# Design review: a minibinder against an actinomycete HEAT repeat-containing protein

The starting design is an 84-residue minibinder that lays two helices against the C-terminal end of its target, a HEAT repeat-containing protein from Actinomycetes (possibly a single domain of it).

Target sequence: MVQGFDAAMRLMRSRDPQRQEDGFAQLRAHAADYIAALIEQFENEQQDQGLRRWLLELIAEAESSAALPVLAAQLDNADESLRESAIAGLTRLATPEARSTLWRARANGTIA

Starting design: SLNLNLNEKDRPEDPKELKKIVVKSYIKGFKQIVKEYKQEKKKIRDAGLSGEETEKRLAKAEKDFIMDLQVGFQHFLDDMRDAN

Predicted starting complex, target first:
Amino acid sequence: MVQGFDAAMRLMRSRDPQRQEDGFAQLRAHAADYIAALIEQFENEQQDQGLRRWLLELIAEAESSAALPVLAAQLDNADESLRESAIAGLTRLATPEARSTLWRARANGTIA
Amino acid sequence: SLNLNLNEKDRPEDPKELKKIVVKSYIKGFKQIVKEYKQEKKKIRDAGLSGEETEKRLAKAEKDFIMDLQVGFQHFLDDMRDAN
Repeated sequence: MVQGFDAAMRLMRSRDPQRQEDGFAQLRAHAADYIAALIEQFENEQQDQGLRRWLLELIAEAESSAALPVLAAQLDNADESLRESAIAGLTRLATPEARSTLWRARANGTIA
Repeated sequence: SLNLNLNEKDRPEDPKELKKIVVKSYIKGFKQIVKEYKQEKKKIRDAGLSGEETEKRLAKAEKDFIMDLQVGFQHFLDDMRDAN
């Protein structure tokens, strides 16, 4: 368990917007290092849509190939912010697999 | 196998009909790539950057666009071949 990750997640789950922003900034600085834990938090959080959006944004900014499946899964999400983060994350990742994933989504009409 | 994610129930057995679906889908994909490129250029121009930084980012956007066209065209050719 990464000590800094748990502390930052506690800040992001607080009710204080400044503490939420502080936690987000801490995670953002190390998103690639925390990628597996960020993905786990995102997949376990089904209720707090604001937190889900922040977590996916962190995952998308990490530029980690480990994120490809979770990003791809959000391309047809009803939530526009999740779709936008997924597209941005796959675009930044820019691996052959990420480009192919985006191309299938464009050709299938998922990205419009 | 196709690069497109067709449901098995939506995949015609007639190669000629399958090719029509492939063409239609890739036209949609190419139109979307052009739309994304135009949007990216607008974002770059609206960002309030120096003229030099703007030109640098526009050049990168164009390079990425050409690469995306090349990938898309290769996927299209592969799918047309596999539709036979």

Every structure and change in binding described here is predicted, not measured.

On the binder's first helix, Tyr26, Phe30 and Ile33 gather around target Trp103, and Ser25 rests on target Ala107. Binder Gln32, Ile33 and Glu36 lie against target Arg106, with Glu36 forming a salt bridge, while Lys35 hydrogen-bonds to the backbone of target Ala112. On the second helix, Met67 and Asp68 engage target Arg99. Binder Asp68, Val71 and His75 also meet Trp103, and His75 hydrogen-bonds to target Ser100.

Each variant is made from, and compared with, the best design so far, called the incumbent. All substitutions are in the binder.

1. Glutamine 32 to glutamate alters a first-helix residue that lies against target Arg106, Ile111 and Ala112. Compared with the starting design, it is predicted to reduce affinity greatly. No reliable bound arrangement emerges. An acid might seem suited to Arg106, but it may be costly beside nonpolar Ile111 and the binder's own Glu36.

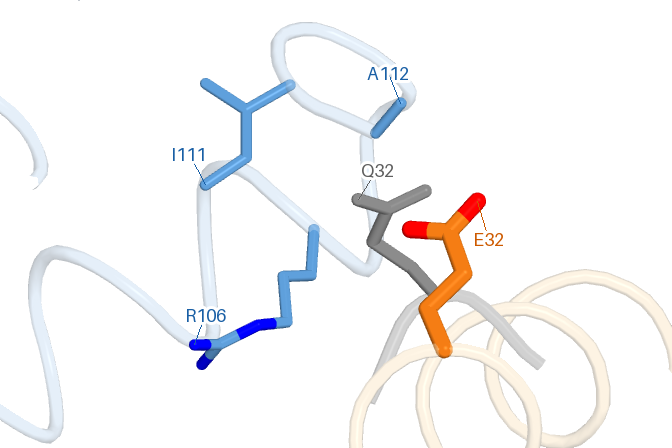
Glutamine 32 (gray) to glutamate (orange), with target Arg106, Ile111 and Ala112 in blue. These views use one predicted model apiece and draw its polar contacts as dashes; the discussion ignores those that don't recur across predictions.

2. Glycine 72 to alanine adds a methyl group where the second helix grazes target Trp103. With this substitution, the target is expected to find the binder a far looser partner. The complex cannot be modelled with confidence, and a plausible reading is that Trp103 needs the space glycine leaves open.

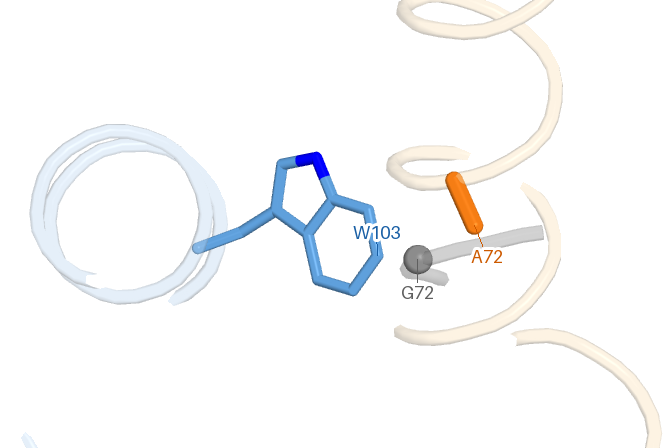
Glycine 72 to alanine, beside target Trp103.

3. Isoleucine 33 to tryptophan enlarges a first-helix side chain that touches target Trp103 and Arg106. Engineered into the incumbent, it sharply loosens predicted binding. The binder's placement becomes uncertain, perhaps because the double ring is too large to fit between these two target side chains.

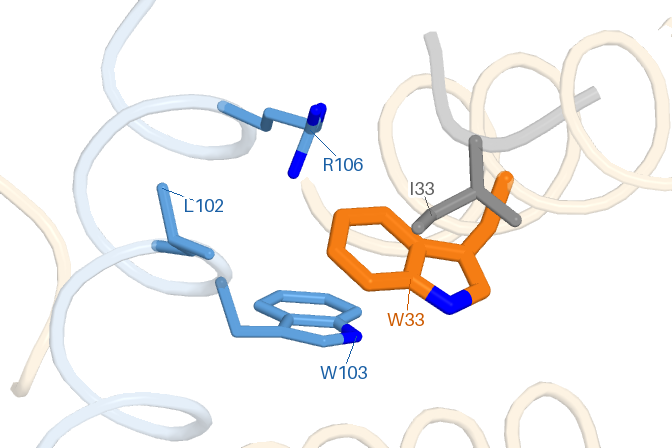
Isoleucine 33 to tryptophan, with target Leu102, Trp103 and Arg106.

4. Isoleucine 33 to leucine moves a branch in the same side chain, next to target Trp103 and Arg106. Per the model, this probably boosts affinity, and the variant becomes the incumbent. Leucine keeps both partners, so the contacts alone do not explain the gain. Its shape may fit better, and it generally suits a helix better than isoleucine does.

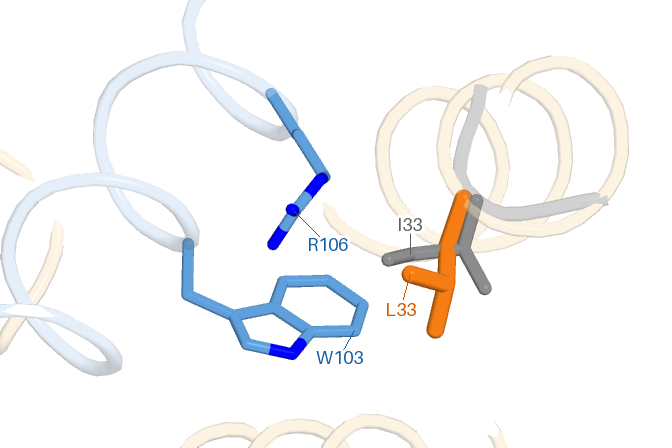
Isoleucine 33 to leucine, with target Trp103 and Arg106.

5. Phenylalanine 30 to valine removes a first-helix ring that leans on target Trp103. The substitution is predicted to enhance affinity and is carried forward alongside Leu33. Valine still touches Trp103, and binder His75 picks up contact with it, while Leu33 and Val71 lose theirs and Asp68 loses its backbone hydrogen bond to it. The smaller residue may let the tryptophan settle more comfortably between the helices.

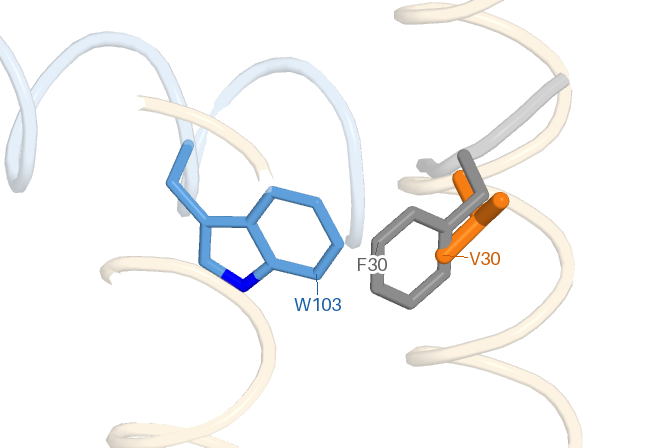
Phenylalanine 30 to valine, beside target Trp103.

6. Asparagine 5 to lysine puts a charge in the binder's N-terminal loop, at a position that touches target Asn108 in the incumbent. The target is expected to hold this variant about as tightly, and it is not kept. Lysine meets the same residue, which suggests that its charge has little to offer here.

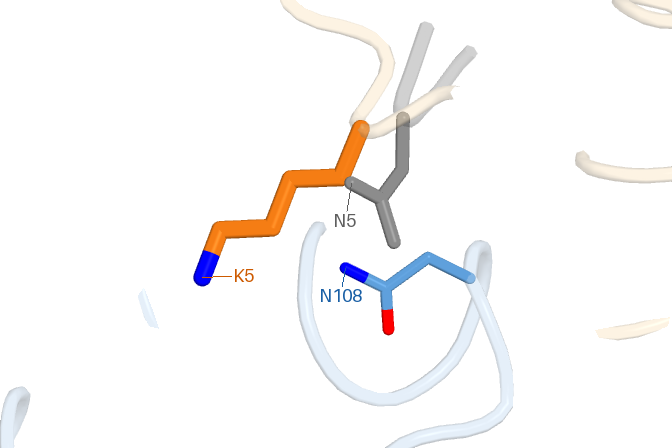
Asparagine 5 to lysine, beside target Asn108.

7. Asparagine 5 to threonine places a small, branched residue at the same contact with target Asn108. Built into the incumbent, it roughly preserves computed binding, and Asn5 stays. Threonine reaches target Arg104 and Ala107 as well as Asn108, but wider contact from a presumably flexible loop seems to be worth little.

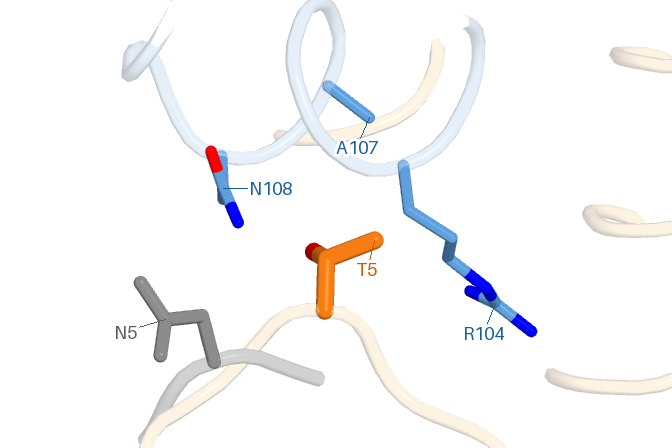
Asparagine 5 to threonine, with target Arg104, Ala107 and Asn108.

8. Leucine 33 to tyrosine introduces a ring where leucine now touches only target Arg106. According to the model, this probably lowers affinity by a wide margin. Tyrosine lies against target Trp103 and Arg106, hydrogen-bonding to the arginine and to the tryptophan's backbone. Binder Ser25 gains a hydrogen bond to the backbone of target Ala107, and Val71 reaches target Ser100, but Val30 parts from Trp103 and Gln32 from target Ile111. As with tryptophan here, bulk likely disturbs the seating of the helix, at a cost the new bonds do not repay.

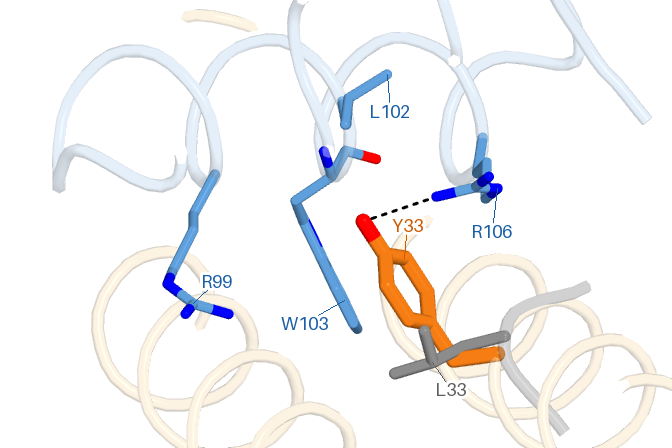
Leucine 33 to tyrosine, with target Arg99, Leu102, Trp103 and Arg106.

9. Asparagine 3 to serine shortens a loop residue resting on target Arg104. Compared with the incumbent, it is predicted to leave affinity much the same, and it is not adopted. Serine maintains the contact, so the amide appears dispensable.

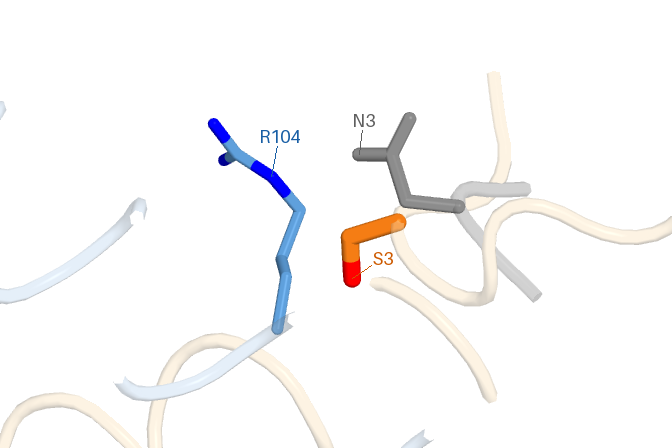
Asparagine 3 to serine, beside target Arg104.

10. Aspartate 79 to alanine removes a second-helix acid that forms a salt bridge with target Arg104. The target is expected to find this binder an essentially unchanged partner, and the incumbent stands. Alanine makes no lasting contact with the target. The bridge may contribute little because pairing two charges also costs them favorable interactions with water.

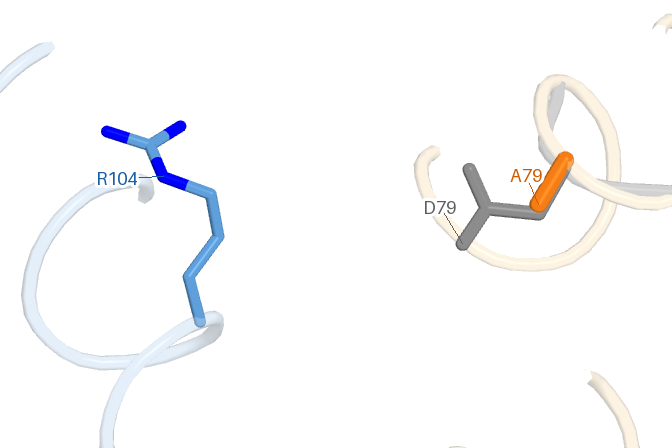
Aspartate 79 to alanine, with target Arg104.

11. Methionine 67 to tryptophan enlarges a second-helix residue lying along target Arg99. Introduced into the incumbent, it leaves modelled binding about level and is not retained. Tryptophan rests on the same arginine, suggesting that there is room for a ring but no particular reward for one.

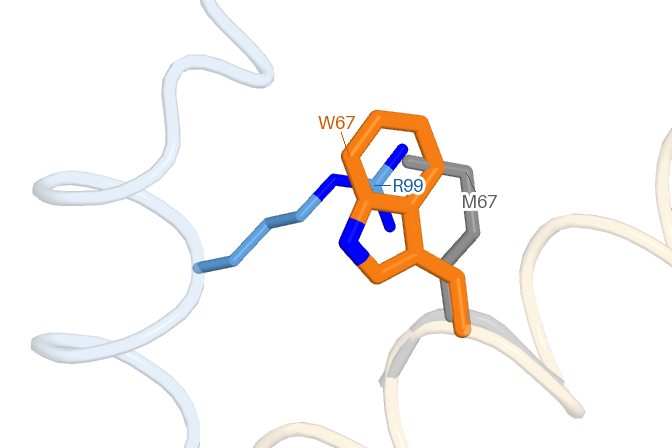
Methionine 67 to tryptophan, beside target Arg99.

12. Serine 25 to arginine places a long, charged side chain where the first helix meets target Ala107. Per the model, this probably does not alter affinity appreciably, so serine remains. Arginine keeps the Ala107 contact and finds no new partner, possibly because its charged tip points into solvent.

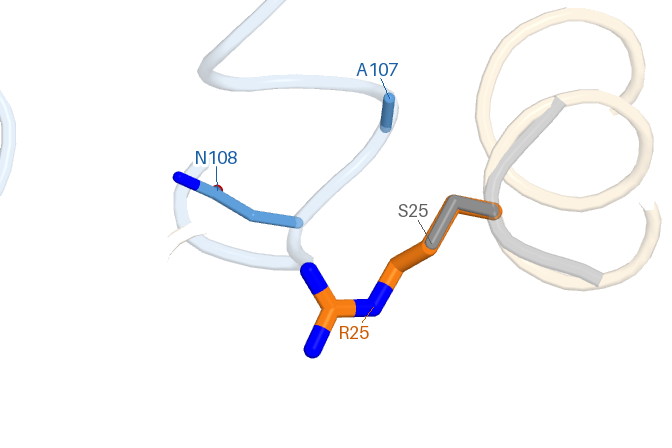
Serine 25 to arginine, with target Ala107 and Asn108.

13. Tyrosine 26 to tryptophan widens a first-helix ring that touches target Trp103. It is predicted to roughly preserve affinity and is not carried forward. The new ring still meets Trp103, while binder Val30 loses that contact and Val71 gains one with target Ser100. These shifts may offset each other, and either aromatic residue appears to serve.

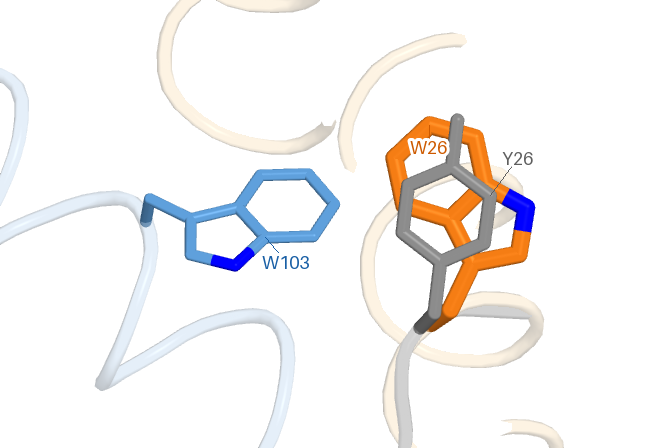
Tyrosine 26 to tryptophan, beside target Trp103.

14. Glycine 29 to leucine adds a side chain where the first helix only brushes target Trp103, Arg106 and Ala107. The target is expected to find the result a looser partner. Leucine presses against all of them, and binder Leu33 regains Trp103. New backbone hydrogen bonds link binder Gln32 with target Ala112 and binder Asp64 with target Arg99. However, Val30 leaves Trp103, and Gln32 no longer lies against Arg106 or Ile111 of the target. The leucine likely acts as a wedge, displacing neighbors that fit better without it.

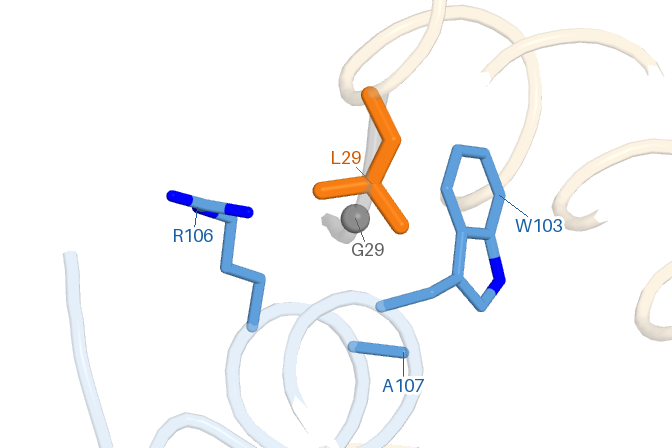
Glycine 29 to leucine, with target Trp103, Arg106 and Ala107.

15. Histidine 75 to lysine replaces a second-helix residue that hydrogen-bonds to target Ser100 and Arg104 and sits against Trp103 and Arg104. Engineered into the incumbent, it keeps predicted binding about the same, and histidine stays. Lysine retains only the Trp103 contact, while binder Val71 gains one with Ser100. The histidine's hydrogen bonds therefore seem replaceable.

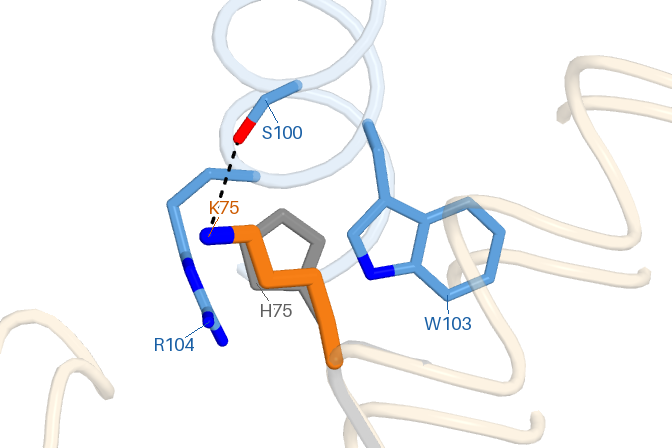
Histidine 75 to lysine, with target Ser100, Trp103 and Arg104.

16. Glycine 72 to tyrosine sets a large ring at the second helix's glancing contact with target Trp103. The model indicates that this probably lowers affinity severely. It yields no dependable complex to inspect. Since alanine has a similar effect, the likeliest explanation is that there is no room for a side chain here.

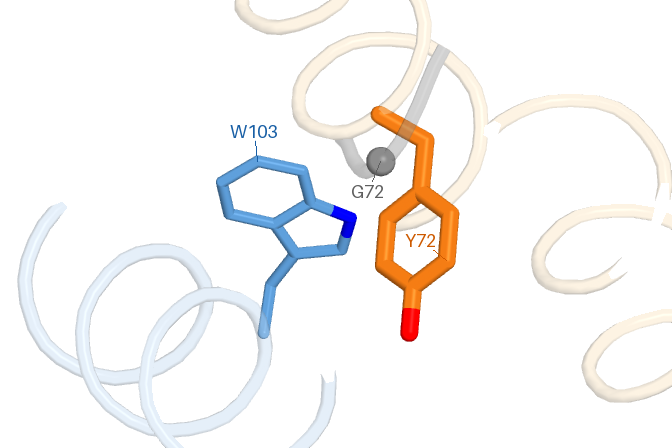
Glycine 72 to tyrosine, beside target Trp103.

17. Valine 71 to lysine puts a positive charge on the second helix where valine touches target Arg99. Compared with the incumbent, it is predicted to reduce affinity. Lysine only skims target Pro96 and Ser100, and binder Val30 loses touch with target Trp103. Repulsion from Arg99 and the loss of a compact nonpolar contact are both plausible causes.

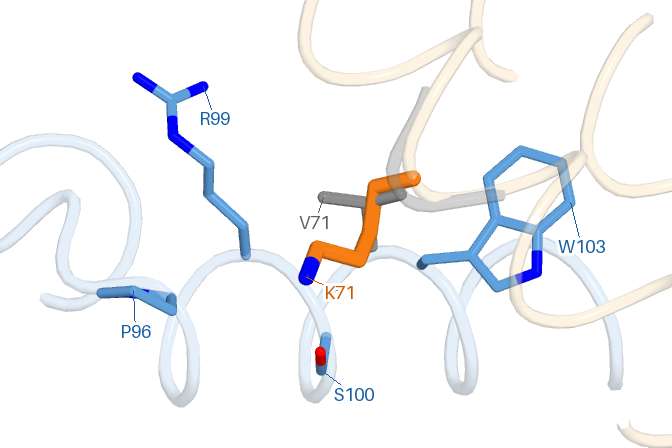
Valine 71 to lysine, with target Pro96, Arg99, Ser100 and Trp103.

18. Methionine 67 to valine shortens the second-helix side chain that runs along target Arg99. The target is expected to bind this variant about as well as the incumbent, and methionine is kept. Valine still reaches Arg99. Together with the tryptophan variant, this suggests that size matters little at this position.

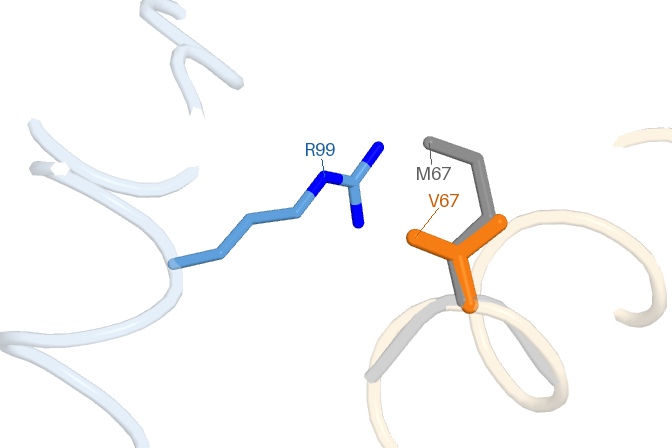
Methionine 67 to valine, beside target Arg99.

The best design overall is variant 5, which combines isoleucine 33 to leucine with phenylalanine 30 to valine. It is predicted to bind far better than the starting design, and its interface is modelled with confidence.

Final design: SLNLNLNEKDRPEDPKELKKIVVKSYIKGVKQLVKEYKQEKKKIRDAGLSGEETEKRLAKAEKDFIMDLQVGFQHFLDDMRDAN

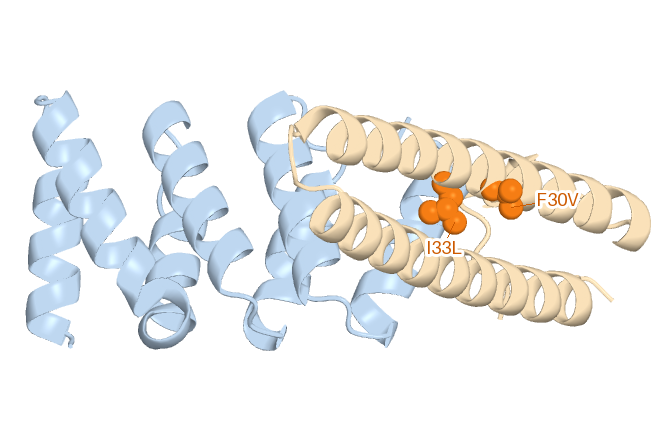
The final complex, with the target in pale blue, the binder in pale orange, and the side chains of binder Val30 and Leu33 as orange spheres.

The predictions favor a binder that surrounds target Trp103 and Arg106 without crowding them. On the first helix, that means modest aliphatic side chains, with valine preferred to phenylalanine at position 30 and leucine to isoleucine at 33. An aromatic residue at binder position 26 covers Trp103, with tyrosine and tryptophan serving about equally. Neutral Gln32 spans target Arg106, Ile111 and Ala112, and the glycines at binder positions 29 and 72 appear to allow a close approach.

Beside target Arg99, the predictions favor valine over lysine at binder position 71 and accept nonpolar residues of quite different sizes at 67. Binder Asp64 and Asp68 form salt bridges with Arg99, as Glu36 does with Arg106, though no variant tests their worth. Binder positions 3, 5, 25, 75 and 79 tolerate the substitutions tried without benefiting from them.

The changes to avoid in the binder, on these predictions, are large rings at 33, glutamate at 32, lysine at 71 and added bulk at 29 or 72. Near target Trp103, a side chain that makes extra contacts can still lower predicted affinity, so fit appears to matter most.